The target is a DUF2508 domain-containing protein from Syntrophomonas, possibly a single domain of it.

Target sequence: MKICATIWDWACNYLVLKEDDESKKEVSLEDMLQDAHREVQEAENLFARVEDEEMIDYAILNLQAAEKRYNYLLKIMKEQGKAEESLES

Starting binder sequence: NSPKVKAAIETIRSILIDFLRYGKADPVLKEEVARLINEIKEEDPEAGRRLEKLFIRVLKRLQ

Computed backbone of the complex, before any changes:
């Protein structure tokens, strides 16, 4: 029952985002980083709420994947800042 | 569940998330998690068993 409510919300959001994505596709690195951070928080919430044994492994992998994506975007953002500083010298 | 049990459950989850984030389970915190799980089992055996399974799967992931 809990899964059905979450899936329904996801499906509605997917349809809305698909329409906006076609007309507002302009995402900065900062926006991607903010989205990745939010997904880490959502993965932490799933991990905290997981009750089904089969979903435990998924929750762990999902959290690790979200954190890796977030750390990768952080790394890219920091490297772009360093490259700009090097050009000034 | 009592406020103490709820706080212990949240503490365990936070510690397990940190284990996954840093890829390493600090031995002192592992012992604390095991102790807290046993205390939770005395008041809410089902919740304690669920946390124990979660704990075991997290540790297995770190190997």
């Amino acid at each position: 029952m809990k899964i059905c409510a979450t899936i329904w919300d996801w499906a509605c959001n997917y349809l809305v985002l698909k329409e906006d994505d076609e007309s507002k596709k302009e995402v900065s690195l900062e926006d991607m980083l903010q989205d990745a951070h939010r997904e880490v928080q959502e993965a932490e919430n799933l991990f905290a709420r997981v009750e089904d044994e089969e979903m435990i492994d998924y929750a762990i992998l999902n959290l690790q994947a979200a954190e890796k994506r977030y750390n990768y975007l952080l790394k890219i953002m920091k490297e772009q800042g360093k490259a700009e500083e090097s050009l000034e010298s | 569940n009592s406020p103490k049990v709820k706080a212990a459950i949240e503490t365990i989850r936070s510690i397990l998330i940190d284990f996954l984030r840093y890829g390493k389970a600090d031995p002192v915190l592992k012992e604390e998690v095991a102790r807290l799980i046993n205390e939770i089992k005395e008041e809410d055996p089902e919740a304690g068993r669920r946390l124990e399974k979660l704990f075991i799967r997290v540790l297995k992931r770190l190997q």

All structures and binding outcomes here are predictions from modeled interfaces, not measurements.

## Trial 1: V58Q

V58Q replaces a valine in the binder's third helix that rests against target F47 and I60. In silico, the mutation should sharply lower affinity relative to the starting design, which remains the parent for the next trial. The variant cannot be placed reliably on the target, so its contacts are unknown. A longer, polar side chain probably suits this hydrophobic spot poorly.

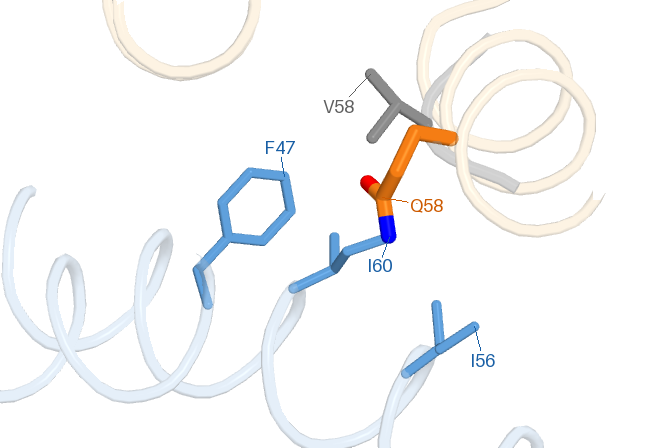
V58Q laid onto the parent's pose near target F47, I56 and I60, with the old side chain gray, the new one orange and target residues blue. The close-ups each come from a single predicted structure, whose polar contacts are dashed; the description keeps to bonds found in a majority of the models.

## Trial 2: L54K

Binder L54, one turn earlier in helix 3, lies against target F47 and I56. The L54K variant gains a great deal of predicted affinity and becomes the parent.

K54 keeps those contacts, reaches target V50, and hydrogen bonds to the backbone of F47, A48 and V50. A target helix gives way to a loop here, which typically leaves carbonyl oxygens free. Lysine probably caps them with its amine while its carbon chain covers the hydrophobic surface. Nearby, binder R13 trades its hydrogen bond to target A48 for contact with F47, L20 moves from F47 to Q64, and K53 hydrogen bonds to the backbone of target E51.

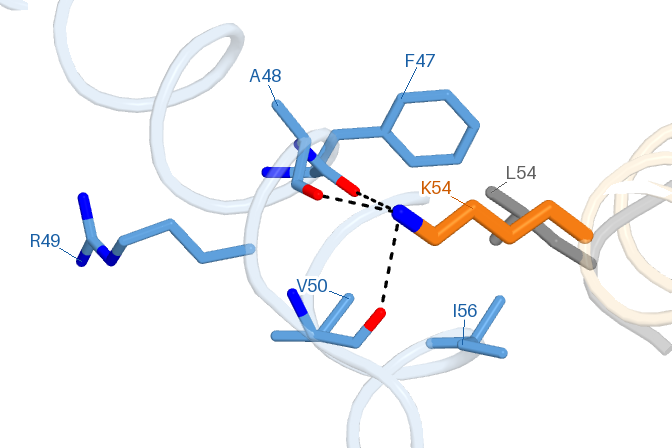
L54K with target F47, A48, R49, V50 and I56.

## Trial 3: L16F

L16F puts an aromatic ring in place of a helix 1 leucine that touches target F47. With the parent as the baseline, predicted affinity stays about level, and the mutation is not kept. F16 also meets F47. The backbone of binder L20 gains a hydrogen bond to target Q64, while V58 loses contact with I60. The ring seems to fit without finding a new partner.

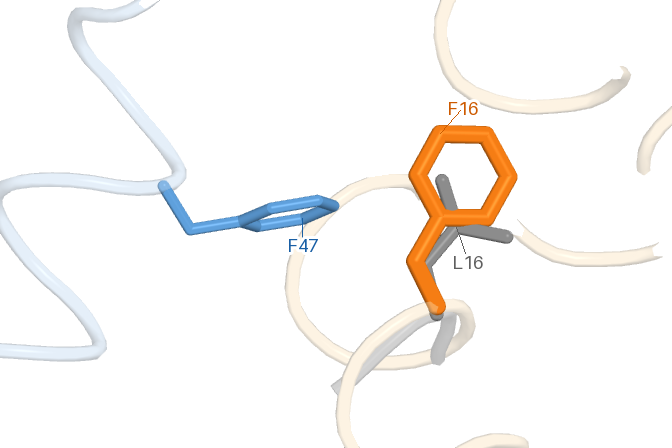
L16F beside target F47.

## Trial 4: K54F

K54F replaces the binder lysine that bonds to the target backbone and lies against F47, V50 and I56. Benchmarked against the parent, the variant ranks far lower for predicted binding, so K54 stays. No dependable model of the complex emerges. Phenylalanine cannot donate the lysine's hydrogen bonds, and its rigid ring may also be too bulky for the site.

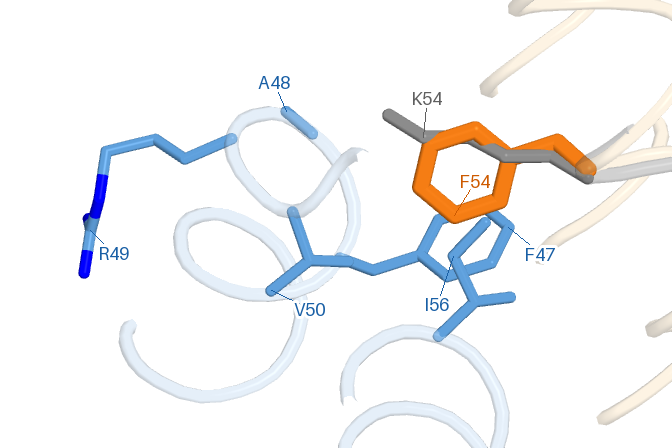
K54F laid onto the parent's pose, with target F47, A48, R49, V50 and I56.

## Trial 5: L20F

L20F enlarges a helix 1 residue that contacts target I60 and Q64. Modeled engagement of the target falls steeply, and the mutation is dropped. F20 keeps both partners and adds F47 and L63. Binder K53 comes against target E53, while R57 loses its salt bridge to that glutamate. Although the ring touches more of the target, it may crowd the interface and keep the helices from seating well.

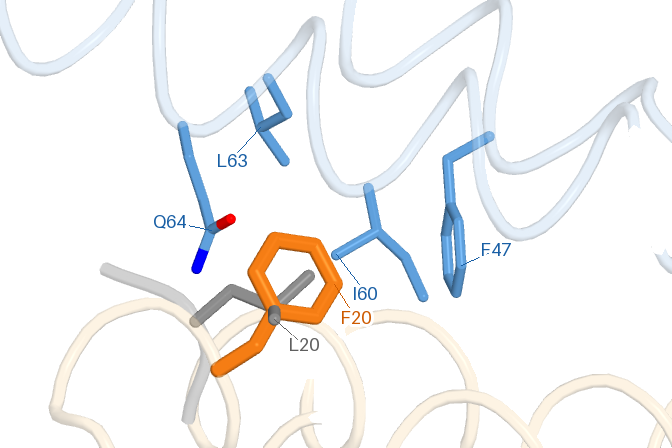
L20F among target F47, I60, L63 and Q64.

## Trial 6: R13H

Binder R13, in helix 1, leans on target F47 and A48. After R13H, the binder is predicted to bind more tightly, and this variant becomes the parent.

H13 touches the same residues. Elsewhere, binder L20 leaves target Q64, R61 leaves target L61, and K53 loses its hydrogen bond to E51, so the contacts do not explain the gain. A compact, mostly neutral ring may suit this nonpolar patch better than a long, charged arginine, especially with K54 close by.

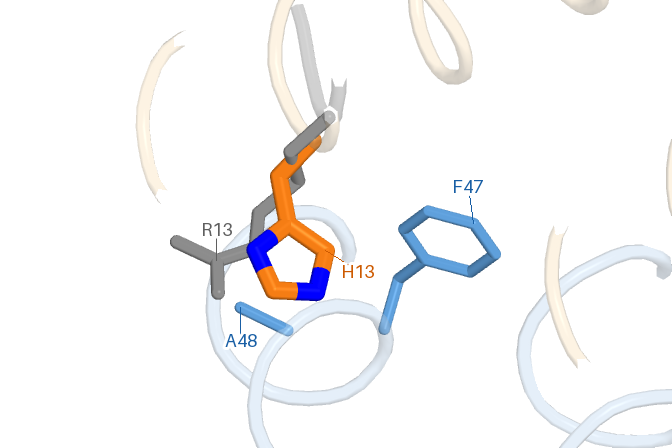
R13H next to target F47 and A48.

## Trial 7: R61L

Binder R61, near the end of helix 3, lies along target I60 and Q64 and hydrogen bonds to Q64. In silico, R61L should lower affinity, so the parent stands. The leucine retains only I60, and the binder shifts on the target. Binder K53, R57 and V58 lose their packing against target I56, E53 and I60, respectively. Arginine's reach and polar tip probably help hold this helix in position.

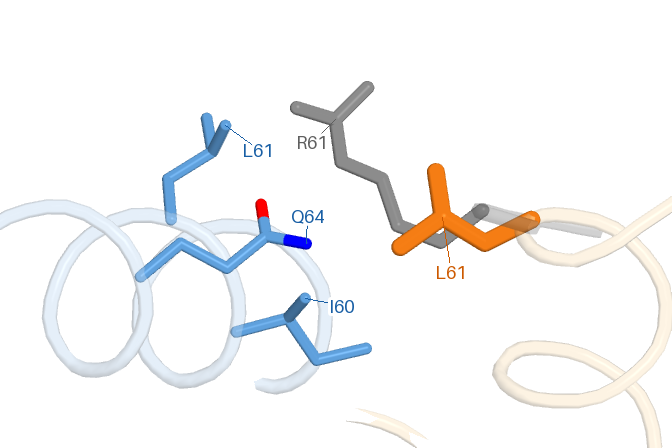
R61L with target I60, L61 and Q64.

## Trial 8: D18E

D18E lengthens an acidic side chain in helix 1 that has no consistent contact with the target. The variant gains predicted affinity and becomes the parent. E18 makes no lasting contact either, but binder L20 returns to target F47. The effect is presumably indirect. Glutamate favors helices more than aspartate does, and it may steady the segment carrying binder I17, L20 and R21.

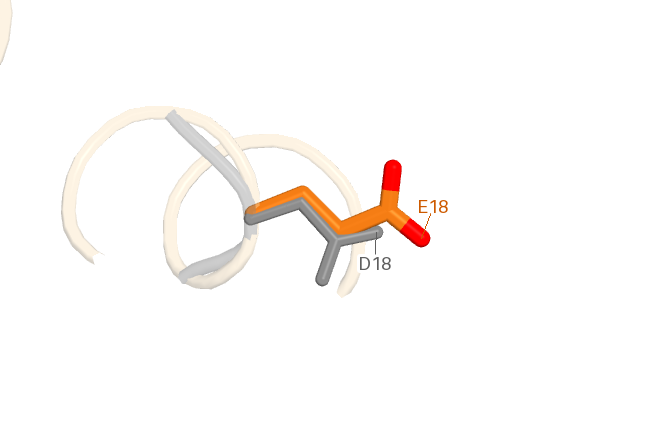
D18E, with no target residue close enough to be drawn.

## Trial 9: K54L

K54L restores the starting leucine in place of the lysine that contacts target F47, V50 and I56 and bonds to the nearby backbone. With the parent as the baseline, it lowers predicted affinity and is not kept.

L54 still meets F47 and I56, but V50 and the hydrogen bonds are lost. Binder H13 also leaves F47, R50 loses its salt bridge to target E51, and R57 no longer rests on E53. This agrees with trial 2 and suggests that hydrophobic contact is only part of what the lysine provides.

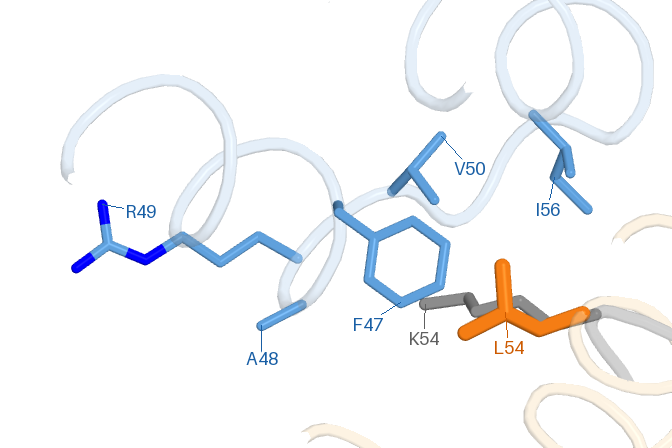
K54L with target F47, A48, R49, V50 and I56.

## Trial 10: K54I

K54I swaps the same lysine, with its backbone bonds and its contacts to target F47, V50 and I56, for a β-branched residue. Benchmarked against the parent, the variant ranks lower for predicted binding, and K54 is retained.

I54 covers the same residues, including V50, but forms no hydrogen bonds to them. Binder R50 again loses its salt bridge to target E51, and R57 its packing on E53. Leucine, isoleucine and phenylalanine all lack an amine, which points to the backbone bonds as lysine's likely advantage.

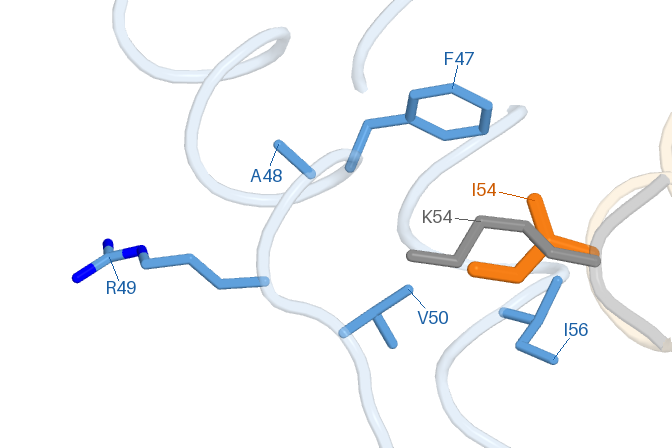
K54I with target F47, A48, R49, V50 and I56.

## Trial 11: L16I

L16I changes the branching of the binder leucine beside target F47. Modeled engagement of the target weakens, and the parent is unchanged. I16 still touches F47, but binder L20 loses it. The salt bridge from R50 to target E51 disappears, and R57 packs against target D57 instead of E53. Since phenylalanine is tolerated here, size is an unlikely cause. Branching close to the backbone may disturb the helix or its neighbors.

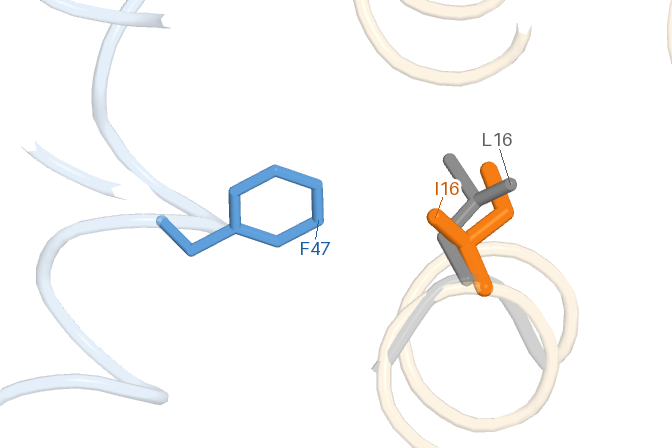
L16I beside target F47.

## Trial 12: D26L

Binder D26 sits in a loop and has no persistent target partner. After D26L, the binder is expected to bind about as before, and the mutation is not carried forward. L26 also stays off the target and the other contacts hold, so the added hydrophobic surface apparently has nothing on the target to cover.

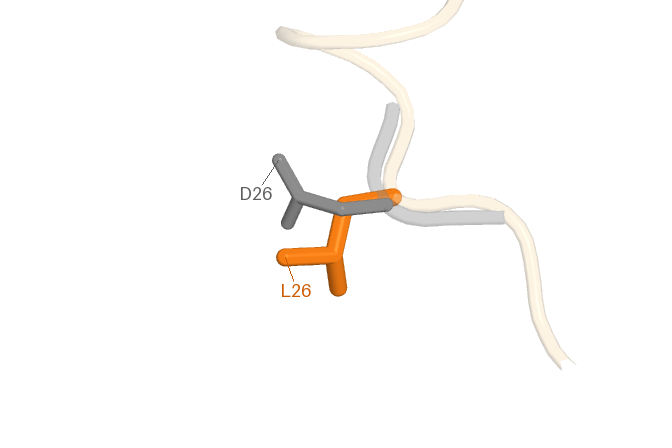
D26L, with no target residue near enough to show.

## Trial 13: R50N

Binder R50, in helix 3, rests against target E51 and forms a salt bridge with it. In silico, R50N should leave affinity essentially unaltered, and the parent keeps R50. N50 touches E51 without the charge pairing. Binder K53 gains a hydrogen bond to the E51 backbone, while L20 loses target F47. The salt bridge may be worth little at the edge of the interface, or the new bond may make up for it.

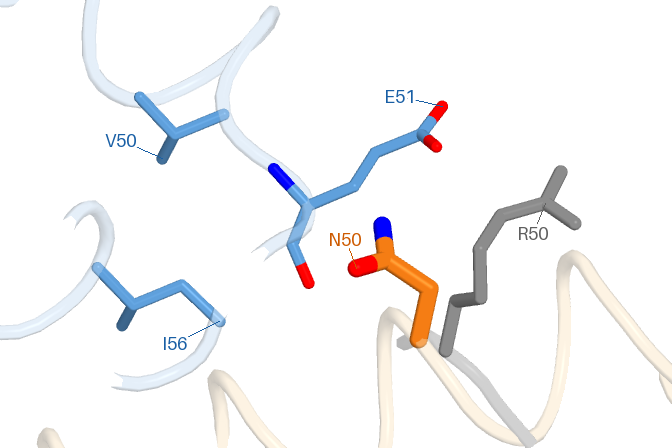
R50N near target V50, E51 and I56.

## Trial 14: G48A

G48A adds a methyl group at a position in binder helix 3 that makes no regular contact with the target. The variant roughly keeps its predicted affinity and is not adopted. The new alanine does not engage the target, and binder L20 slips off target F47. Alanine usually stabilizes a helix relative to glycine, but any such benefit does not show in the predicted binding.

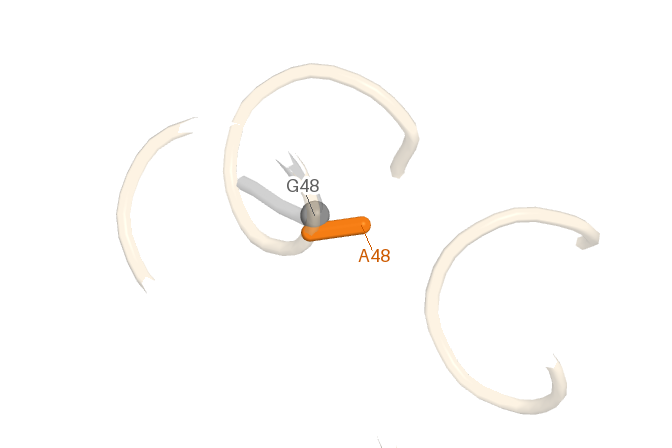
Binder G48A, with no target residue close enough to be drawn.

## Trial 15: E52Q

E52Q removes a negative charge from a helix 3 residue with no stable target contact. With the parent as the baseline, predicted affinity holds about level, and E52 stays. Q52 finds no partner on the target, and the interface is unchanged. The charge seems to matter little at this position, even though the nearby target surface is acidic.

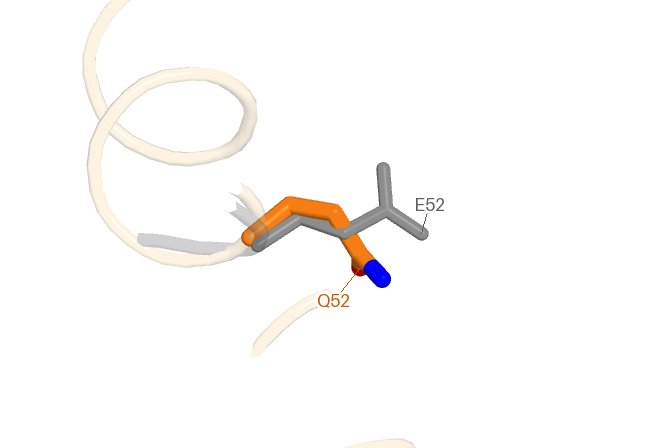
E52Q, with no target residue near enough to show.

## Trial 16: L20F

L20F is now made in a parent carrying H13 and E18, where binder L20 touches target F47 and I60. Benchmarked against this parent, the variant ranks far lower for predicted binding and is set aside. F20 again spreads across F47, I60, L63 and Q64, and this time binder R61 loses its hydrogen bond to Q64. A large predicted loss in both backgrounds supports the idea that the ring is too big for the site.

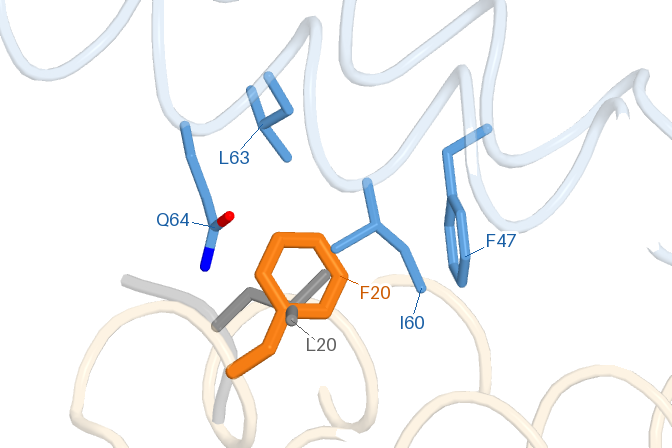
L20F among target F47, I60, L63 and Q64.

## Trial 17: I40V

I40V shortens a side chain in binder helix 2 that has no sustained contact with the target. Modeled engagement persists about unchanged, and the mutation is not kept. V40 likewise stays clear of the target. Helix 2 probably acts as a support for the binding helices and can absorb this small trim.

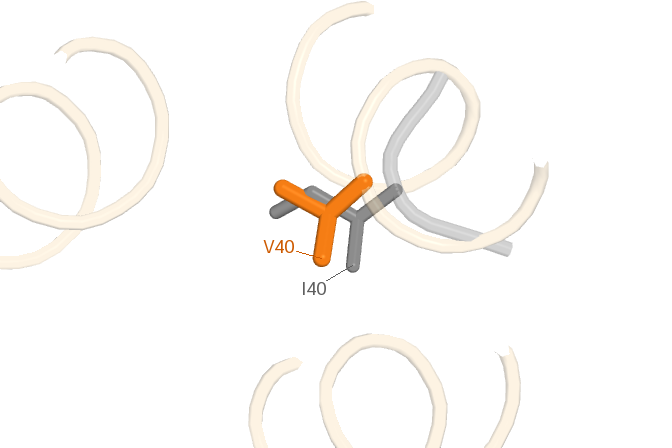
I40V, with no target residue close enough to be drawn.

## The final design and what the target wants

The best design is the trial 8 variant, which carries R13H, D18E and L54K. It is predicted to bind far better than the starting design, and its interface is modeled with confidence.

Final binder sequence: NSPKVKAAIETIHSILIEFLRYGKADPVLKEEVARLINEIKEEDPEAGRRLEKKFIRVLKRLQ

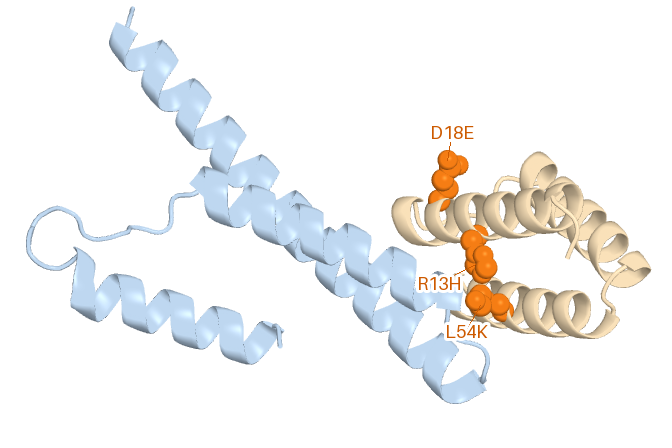
The whole final complex, with the target pale blue, the binder pale orange and the side chains that differ from the start as orange spheres.

The predictions favor a binder whose first and third helices surround target F47 and cover the neighboring I56, I60 and L63. Aliphatic side chains of modest size at binder L16, I17, L20 and V58 form this center. Position 16 also accepts phenylalanine, and position 13 does better with histidine than arginine. The largest predicted gain comes from lysine at 54, which combines hydrophobic contact with hydrogen bonds to the target backbone at F47, A48 and V50.

Around this center, the models favor a long polar side chain at 61, where arginine bonds to target Q64. Binder R21 pairs with target E44 and E67, and R57 with E53 and D57, though neither is tested by mutation. The salt bridge from R50 to target E51 appears dispensable. Away from the interface, glutamate is preferred to aspartate at 18, while the changes tried at 26, 40, 48 and 52 make little difference.

The predictions argue most strongly against phenylalanine at binder positions 20 and 54 and glutamine at 58. They also disfavor leucine or isoleucine at 54, isoleucine at 16 and leucine at 61.